Sequence changes in a 75-residue minibinder against an acyl carrier protein from Streptosporangiaceae

The target was an acyl carrier protein from Streptosporangiaceae, a member of a family that carries acyl chains on a prosthetic group attached to a conserved serine. The chain used may be a single domain of the full protein. Nothing here was measured: the structures were computed, and each difference in binding reflects how a structure prediction model scored that variant's interface.

Target sequence: MIVRIVPVHRFYGSSLVIRQQISEQVRQLILAQRISAEIREVPESASLTYDLGLDSLQLASLIAAIKEKIADMEFTPWYVDSGRNGQDTVGGLVDYIAERVVRTPADTVADQS

Starting design: LSLEAIIEVFLIALYHYILRNILPEDTDEDEDEEFIERAVRPYARHFKAPLGENADSAIRELKRKLKELLKARRQ

Folding the sequences together gives this model.
Amino acid sequence: MIVRIVPVHRFYGSSLVIRQQISEQVRQLILAQRISAEIREVPESASLTYDLGLDSLQLASLIAAIKEKIADMEFTPWYVDSGRNGQDTVGGLVDYIAERVVRTPADTVADQS
Amino acid sequence: LSLEAIIEVFLIALYHYILRNILPEDTDEDEDEEFIERAVRPYARHFKAPLGENADSAIRELKRKLKELLKARRQ
């Protein structure tokens, strides 16, 4: 039974460190998109498209960069879910990535026979 | 980037473009195909460089995926 064992979490002890690393890398990639000079900080609450003003090409460039430098994973589900009301926040994107990086299939390396 | 990654990157970009520039107003689901064509046409040349020989089939797949996303959004 695939049980969410409450007393035994599968998180690595450094899950917070991993999330922080992802957040820093994502913020650096966002800044690299040459957003308005008036935007000097990338707070986690900021919407990529609504607050930070990424256009379609900048959004594409950002997602491509994330796939190449952080994690090559599917981002369509996140954007479809988050993009409706400007809820495509930096923090939401970071959480989405971190959930999948930290929850890699239990480092299936132990699967070696 | 793989072909699938390139398609996804453009899918997200075009979906965002349609949502910001076409769909905020009164729209019918029947108009989705026109919106997709309007969004894709300006970007078609940007697709050819990264997609090469696969451009035509990739554009068709991209349009199909866009249609599915727009339909799902209306629910």

In the modelled complex, the binder's first helix supplied most of the interface. Its Val9 and Ile12 lay against a greasy patch of the target that included Leu59, Ala60, Ile63 and Phe75. Glu8 formed a salt bridge with target Lys67, and its side chain hydrogen-bonded to Thr76 and to the backbone of Phe75 and Thr76. Further along, His16 packed among Thr49, Ser56, Leu59 and Tyr79, with a hydrogen bond to Tyr79, while Arg20 reached the backbone of Thr49. At the edges, binder Leu1 touched Ala64, Ala5 touched Lys67, Tyr43 covered Leu57, and Leu69 met Thr76 and Val80. Each step below introduced mutations into the best design so far, called the reference, which at first was this starting design.

The first step combined L1V + E8R. The variant scored far below the reference, which was kept. Glu8 had been bound to target Lys67, Phe75 and Thr76, whereas the model found no dependable placement for the variant, so no new contacts could be read. A likely reason is charge: Arg8 would have faced Lys67 with the same sign. The share owed to L1V, at the contact with Ala64, was not separated.

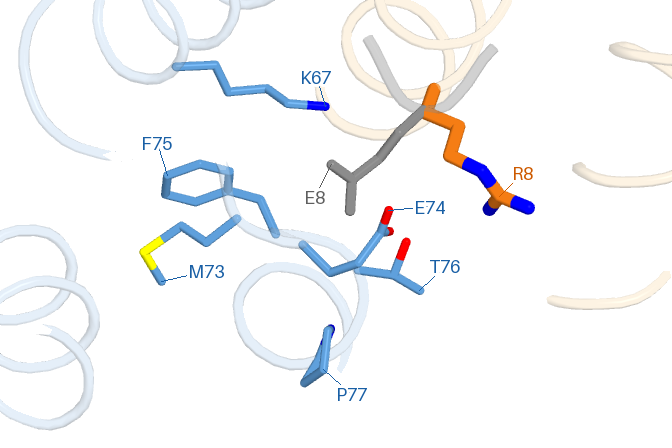
E8R, with the old side chain in gray, the new one in orange and target residues Lys67, Met73, Glu74, Phe75, Thr76 and Pro77 in blue. Each close-up shows one of several predicted models, with close polar atoms joined by dashes; the discussion ignores those that don't recur across predictions.

The next step tested E8Q + H16Q. It was predicted to be strongly deleterious, and the reference stood. Gln8 kept a polar side chain of the same length as Glu8 but carried no charge to pair with Lys67, which may have contributed. His16 was replaced at the same time, in its pocket of Thr49, Ser56, Leu59 and Tyr79. With no reliable pose for the variant, the two effects could not be told apart.

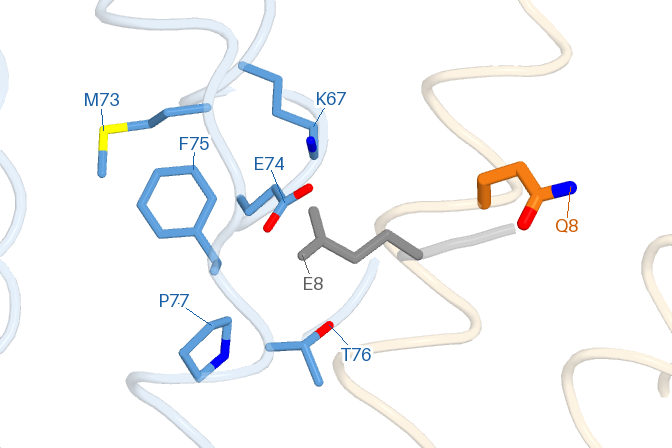
E8Q, laid onto the earlier design's pose, with target residues Lys67, Met73, Glu74, Phe75, Thr76 and Pro77.

L1V + H16G followed. This variant was expected to be a weaker binder than the reference, which was retained. Gly16 still made a hydrogen bond to Tyr79 through its backbone, but the packing of His16 on Thr49, Ser56, Leu59 and Tyr79 was gone, plausibly because glycine has no side chain to fill that space. Val1 held no lasting contact with the target, and Val9 lost its contacts with Ile63 and Lys67. Either mutation could have contributed.

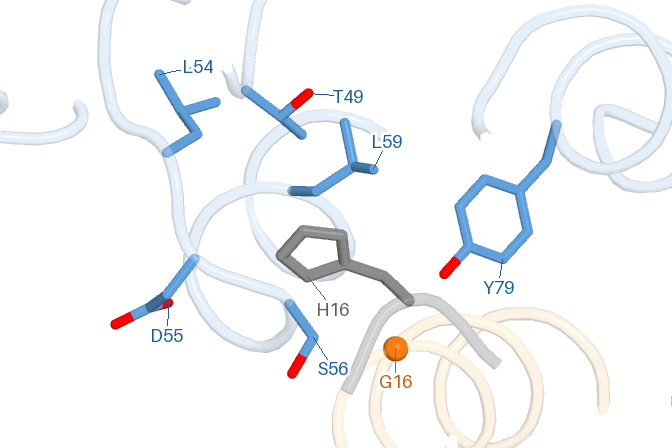
H16G, with target residues Thr49, Leu54, Asp55, Ser56, Leu59 and Tyr79.

In the step with L11K + I12V, the variant underperformed the reference by a wide margin in silico and was set aside. Ile12 had packed on Leu59, Phe75, Thr76 and Tyr79, while Leu11 had only grazed Thr76. Val12 is still hydrophobic but smaller, so it may have filled the patch less well; Lys11 added a charge beside it. The variant's position on the target was too uncertain to show which mattered more.

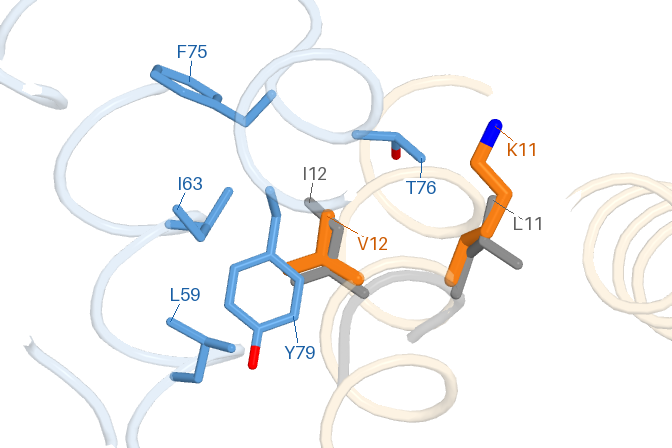
L11K and I12V, with target residues Leu59, Ile63, Phe75, Thr76 and Tyr79.

L1K + V9R placed two positive charges on the binder. The pair was predicted to be severely deleterious, leaving the reference unchanged. Val9 had rested on Ala60, Ile63, Ala64 and Lys67, and Leu1 on Ala64. An arginine at position 9 would bring charge to a mostly hydrophobic surface that also holds a lysine, a probable source of the trouble. No convincing complex was modelled, and the mutations were not tested singly.

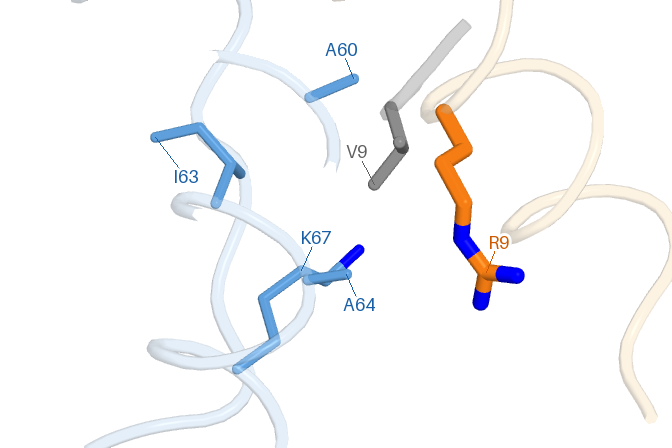
V9R, with target residues Ala60, Ile63, Ala64 and Lys67.

The following step made L1M + K48R. The variant scored above the reference and replaced it, so Met1 and Arg48 were carried forward. Met1 packed on target Ala64 just as Leu1 had, and neither Lys48 nor Arg48 kept a lasting contact with the target. The listed contacts therefore do not explain the gain, although they show that a flexible hydrophobic side chain was accepted at position 1.

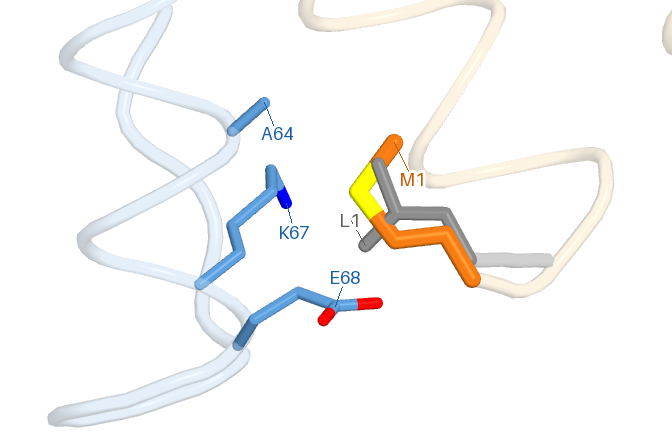
L1M, with target residues Ala64, Lys67 and Glu68.

E8S + R73D came next. It was expected to be a far weaker binder, and the reference was kept. Ser8 retained only a hydrogen bond to Glu74; the salt bridge with Lys67 and the bonds to Phe75 and Thr76 vanished, as might be expected of a short, uncharged side chain. At the other site, Arg73 had sat near target Arg84, a like charge, and Asp73 turned this into a salt bridge. That new pairing evidently did not rescue the variant.

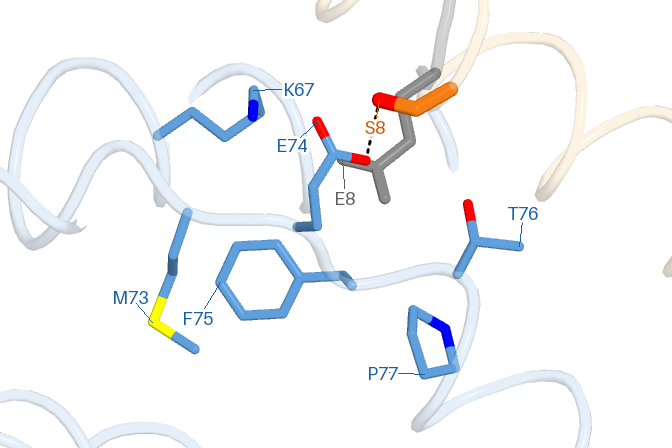
E8S, with target residues Lys67, Met73, Glu74, Phe75, Thr76 and Pro77.

With Y43H + R73Y, the variant outperformed the reference in silico and became the new one, carrying His43 and Tyr73 forward. His43 packed on Leu57 as Tyr43 had. Tyr73 packed on Arg84 and hydrogen-bonded to it through its backbone, where Arg73 had brought a second positive charge. Relief of that repulsion is a reasonable explanation, but the two mutations were not tried apart. Arg20 also regained a hydrogen bond to the backbone of Thr49.

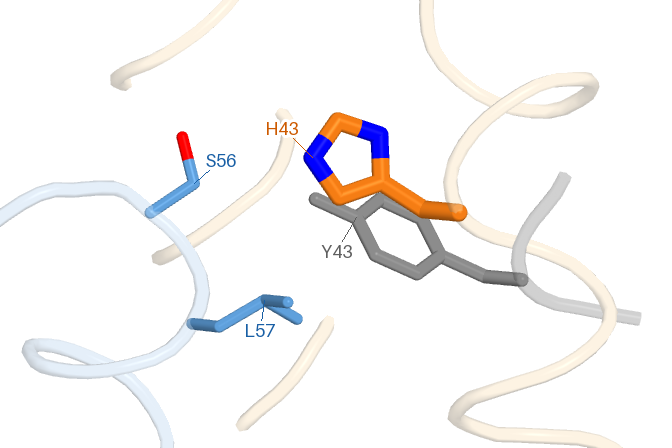
Y43H, with target residues Ser56 and Leu57.

E8D + H46A was tested on that background. The combination was predicted to be beneficial, and Asp8 and Ala46 joined the reference. Asp8 preserved the salt bridge with Lys67 and the side-chain bonds to Thr76 and to the backbone of Phe75 and Thr76, and its own backbone now bonded to Thr76 as well. The shorter acid thus kept the essential charge. Ala46 gave up most of His46's packing on Leu57, while His43 gained a hydrogen bond to Ser56. Which mutation brought the improvement remained open.

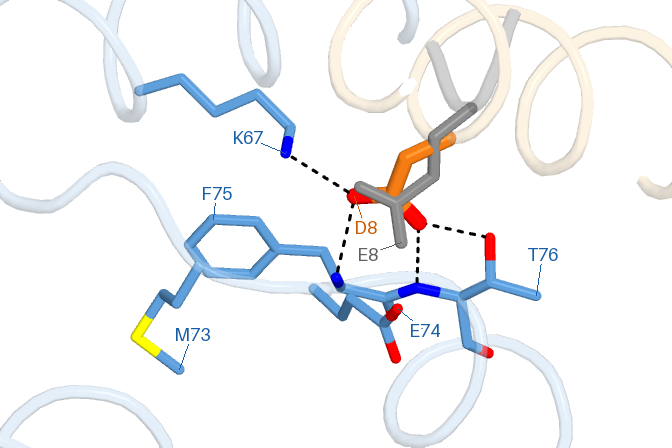
E8D, with target residues Lys67, Met73, Glu74, Phe75 and Thr76.

A5S + E34A gave a variant predicted to be neutral, so the reference did not change. Ser5 kept Ala5's packing on Lys67 and added hydrogen bonds to Lys67 and Asp72. Position 34 had no lasting contact before or after. The extra polar bonds brought no visible return, perhaps because they lay on an already polar part of the surface.

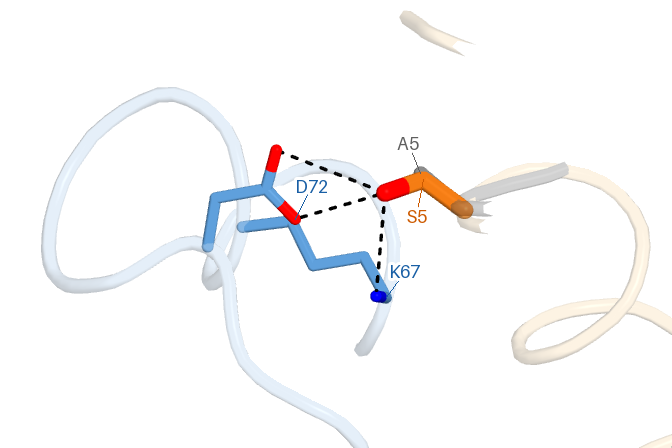
A5S, with target residues Lys67 and Asp72.

Another step paired D8E + L69E. The variant scored far below the reference and was not adopted. Glu8 had served in earlier references, which makes L69E the likelier culprit: Leu69 packed on Val80, and a charged glutamate is poorly suited to a hydrophobic neighbor. This remains an inference, since the model gave no firm pose and L69E was never tested alone.

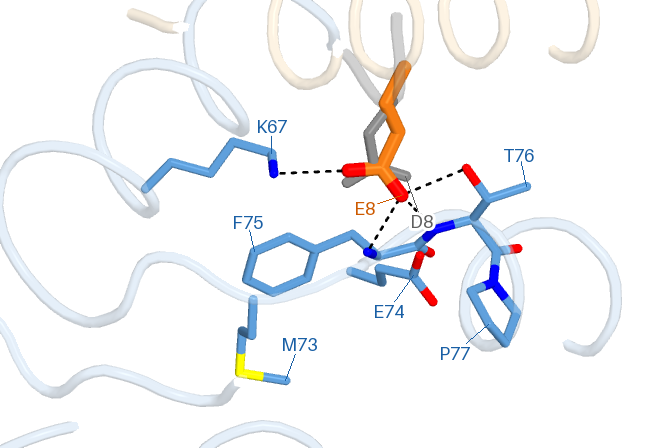
D8E, with target residues Lys67, Met73, Glu74, Phe75, Thr76 and Pro77.

A5S + A13G was expected to be a weaker binder, and the reference held. Ser5 made the same bonds to Lys67 and Asp72 as in the neutral variant with E34A, so suspicion falls on A13G. Ala13 had packed on Ser56, and the smaller Gly13 hardly reached it. His43 also lost its packing on Ser56.

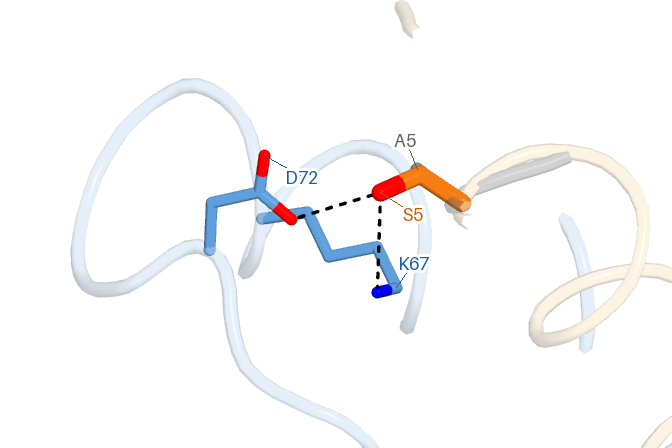
A5S, here alongside A13G, with target residues Lys67 and Asp72.

For A5S + K65R, the prediction was again neutral, with no change of reference. Ser5 repeated its hydrogen bonds to Lys67 and Asp72, and position 65 stayed clear of lasting contact whether lysine or arginine. Binder Glu4 now lay near target Glu74, a like charge that may have offset some of Ser5's added bonding.

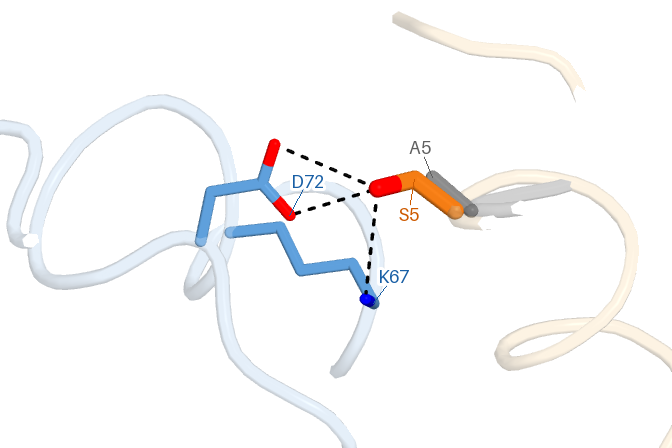
A5S, here alongside K65R, with target residues Lys67 and Asp72.

I12M + H43L produced a variant that fell far short of the reference in silico and was dropped. Met12 kept every contact of Ile12, on Leu59, Ile63, Phe75, Thr76 and Tyr79, and added Trp78 and a backbone hydrogen bond to Thr76. Leu43 still packed on Leu57 but, being nonpolar, lost His43's hydrogen bond to Ser56. That loss alone hardly accounts for so large a drop, which the contacts leave unexplained.

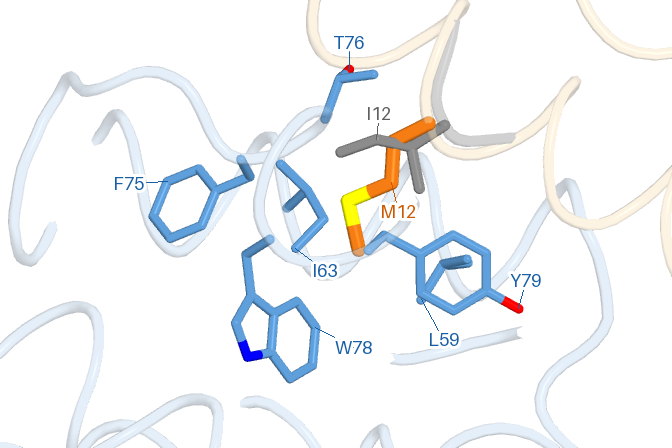
I12M, with target residues Leu59, Ile63, Phe75, Thr76, Trp78 and Tyr79.

L11I + R20Y was predicted to be deleterious, and the reference remained in place. Ile11 packed on Thr76 as Leu11 had. Tyr20 packed on Tyr50 and hydrogen-bonded to the backbone of Gly83, whereas Arg20 had made only a marginal contact with Thr49. On contacts alone the variant looked no poorer, so the reason is unclear.

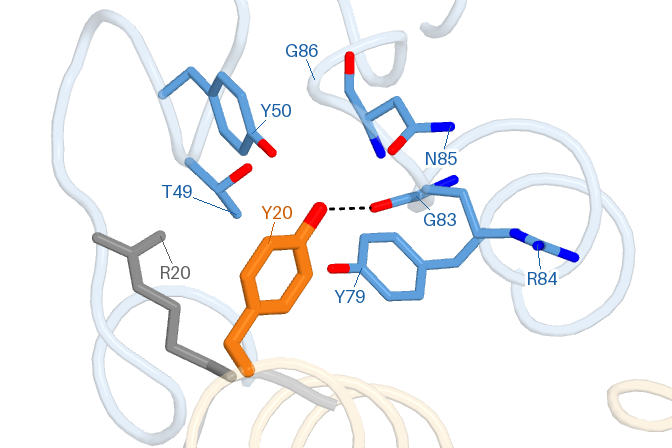
R20Y, with target residues Thr49, Tyr50, Tyr79, Gly83, Arg84, Asn85 and Gly86.

D8P + Y73H was also examined. The variant was expected to bind far more weakly and was rejected. Pro8 removed the charge that had paired with Lys67, and proline is a poor fit within a helix, a likely cause of the failure. His73 replaced the tyrosine that had packed on Arg84, but without a trustworthy pose its part could not be judged.

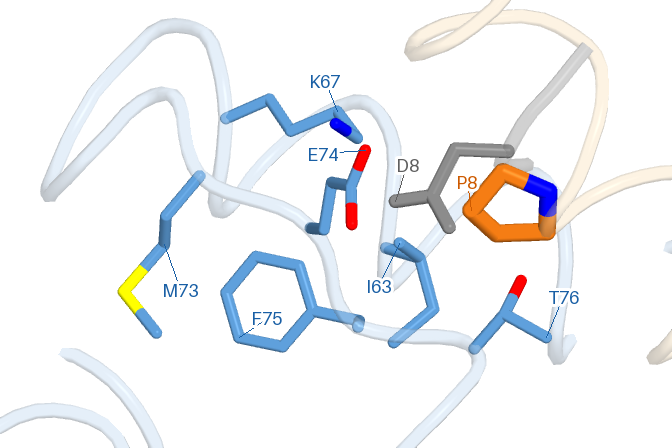
D8P, laid onto the earlier design's pose, with target residues Ile63, Lys67, Met73, Glu74, Phe75 and Thr76.

The best design overall was therefore the reference reached with E8D + H46A. It differed from the starting design by L1M + E8D + Y43H + H46A + K48R + R73Y and was predicted to be a far stronger binder.

Final design: MSLEAIIDVFLIALYHYILRNILPEDTDEDEDEEFIERAVRPHARAFRAPLGENADSAIRELKRKLKELLKAYRQ

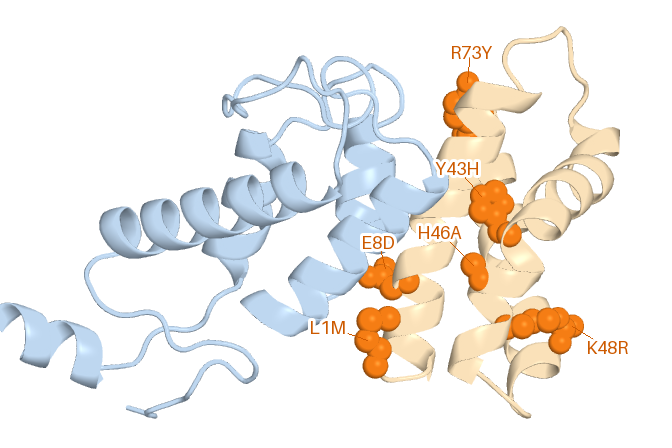
The whole final complex, with the target in pale blue, the binder in pale orange and the side chains that differ from the start as orange spheres.

Taken together, the predictions favored a binder whose first helix joins one acidic residue to a hydrophobic face. Position 8 called for aspartate or glutamate to pair with target Lys67 and bond near Phe75 and Thr76; every variant with arginine, glutamine, serine or proline there scored far lower, though always with a second mutation present. Positions 9 and 12 carried the greasy contact with Ala60, Ile63 and Phe75. Valine and isoleucine served there, and the variants containing V9R, I12V or I12M all did much worse, so charge is best avoided at 9 and even conservative changes at 12 call for caution. His16 appeared worth keeping for its packing and its bond to Tyr79, and Ala13 for its fit against Ser56. Leu69 should probably stay hydrophobic beside Val80. Near Arg84, an aromatic residue at position 73 looked preferable to another positive charge, and histidine at 43 suited Ser56 and Leu57, although neither was isolated. Position 1 accepted methionine against Ala64, while serine at position 5 added hydrogen bonds without predicted benefit. More contacts did not always mean a better prediction.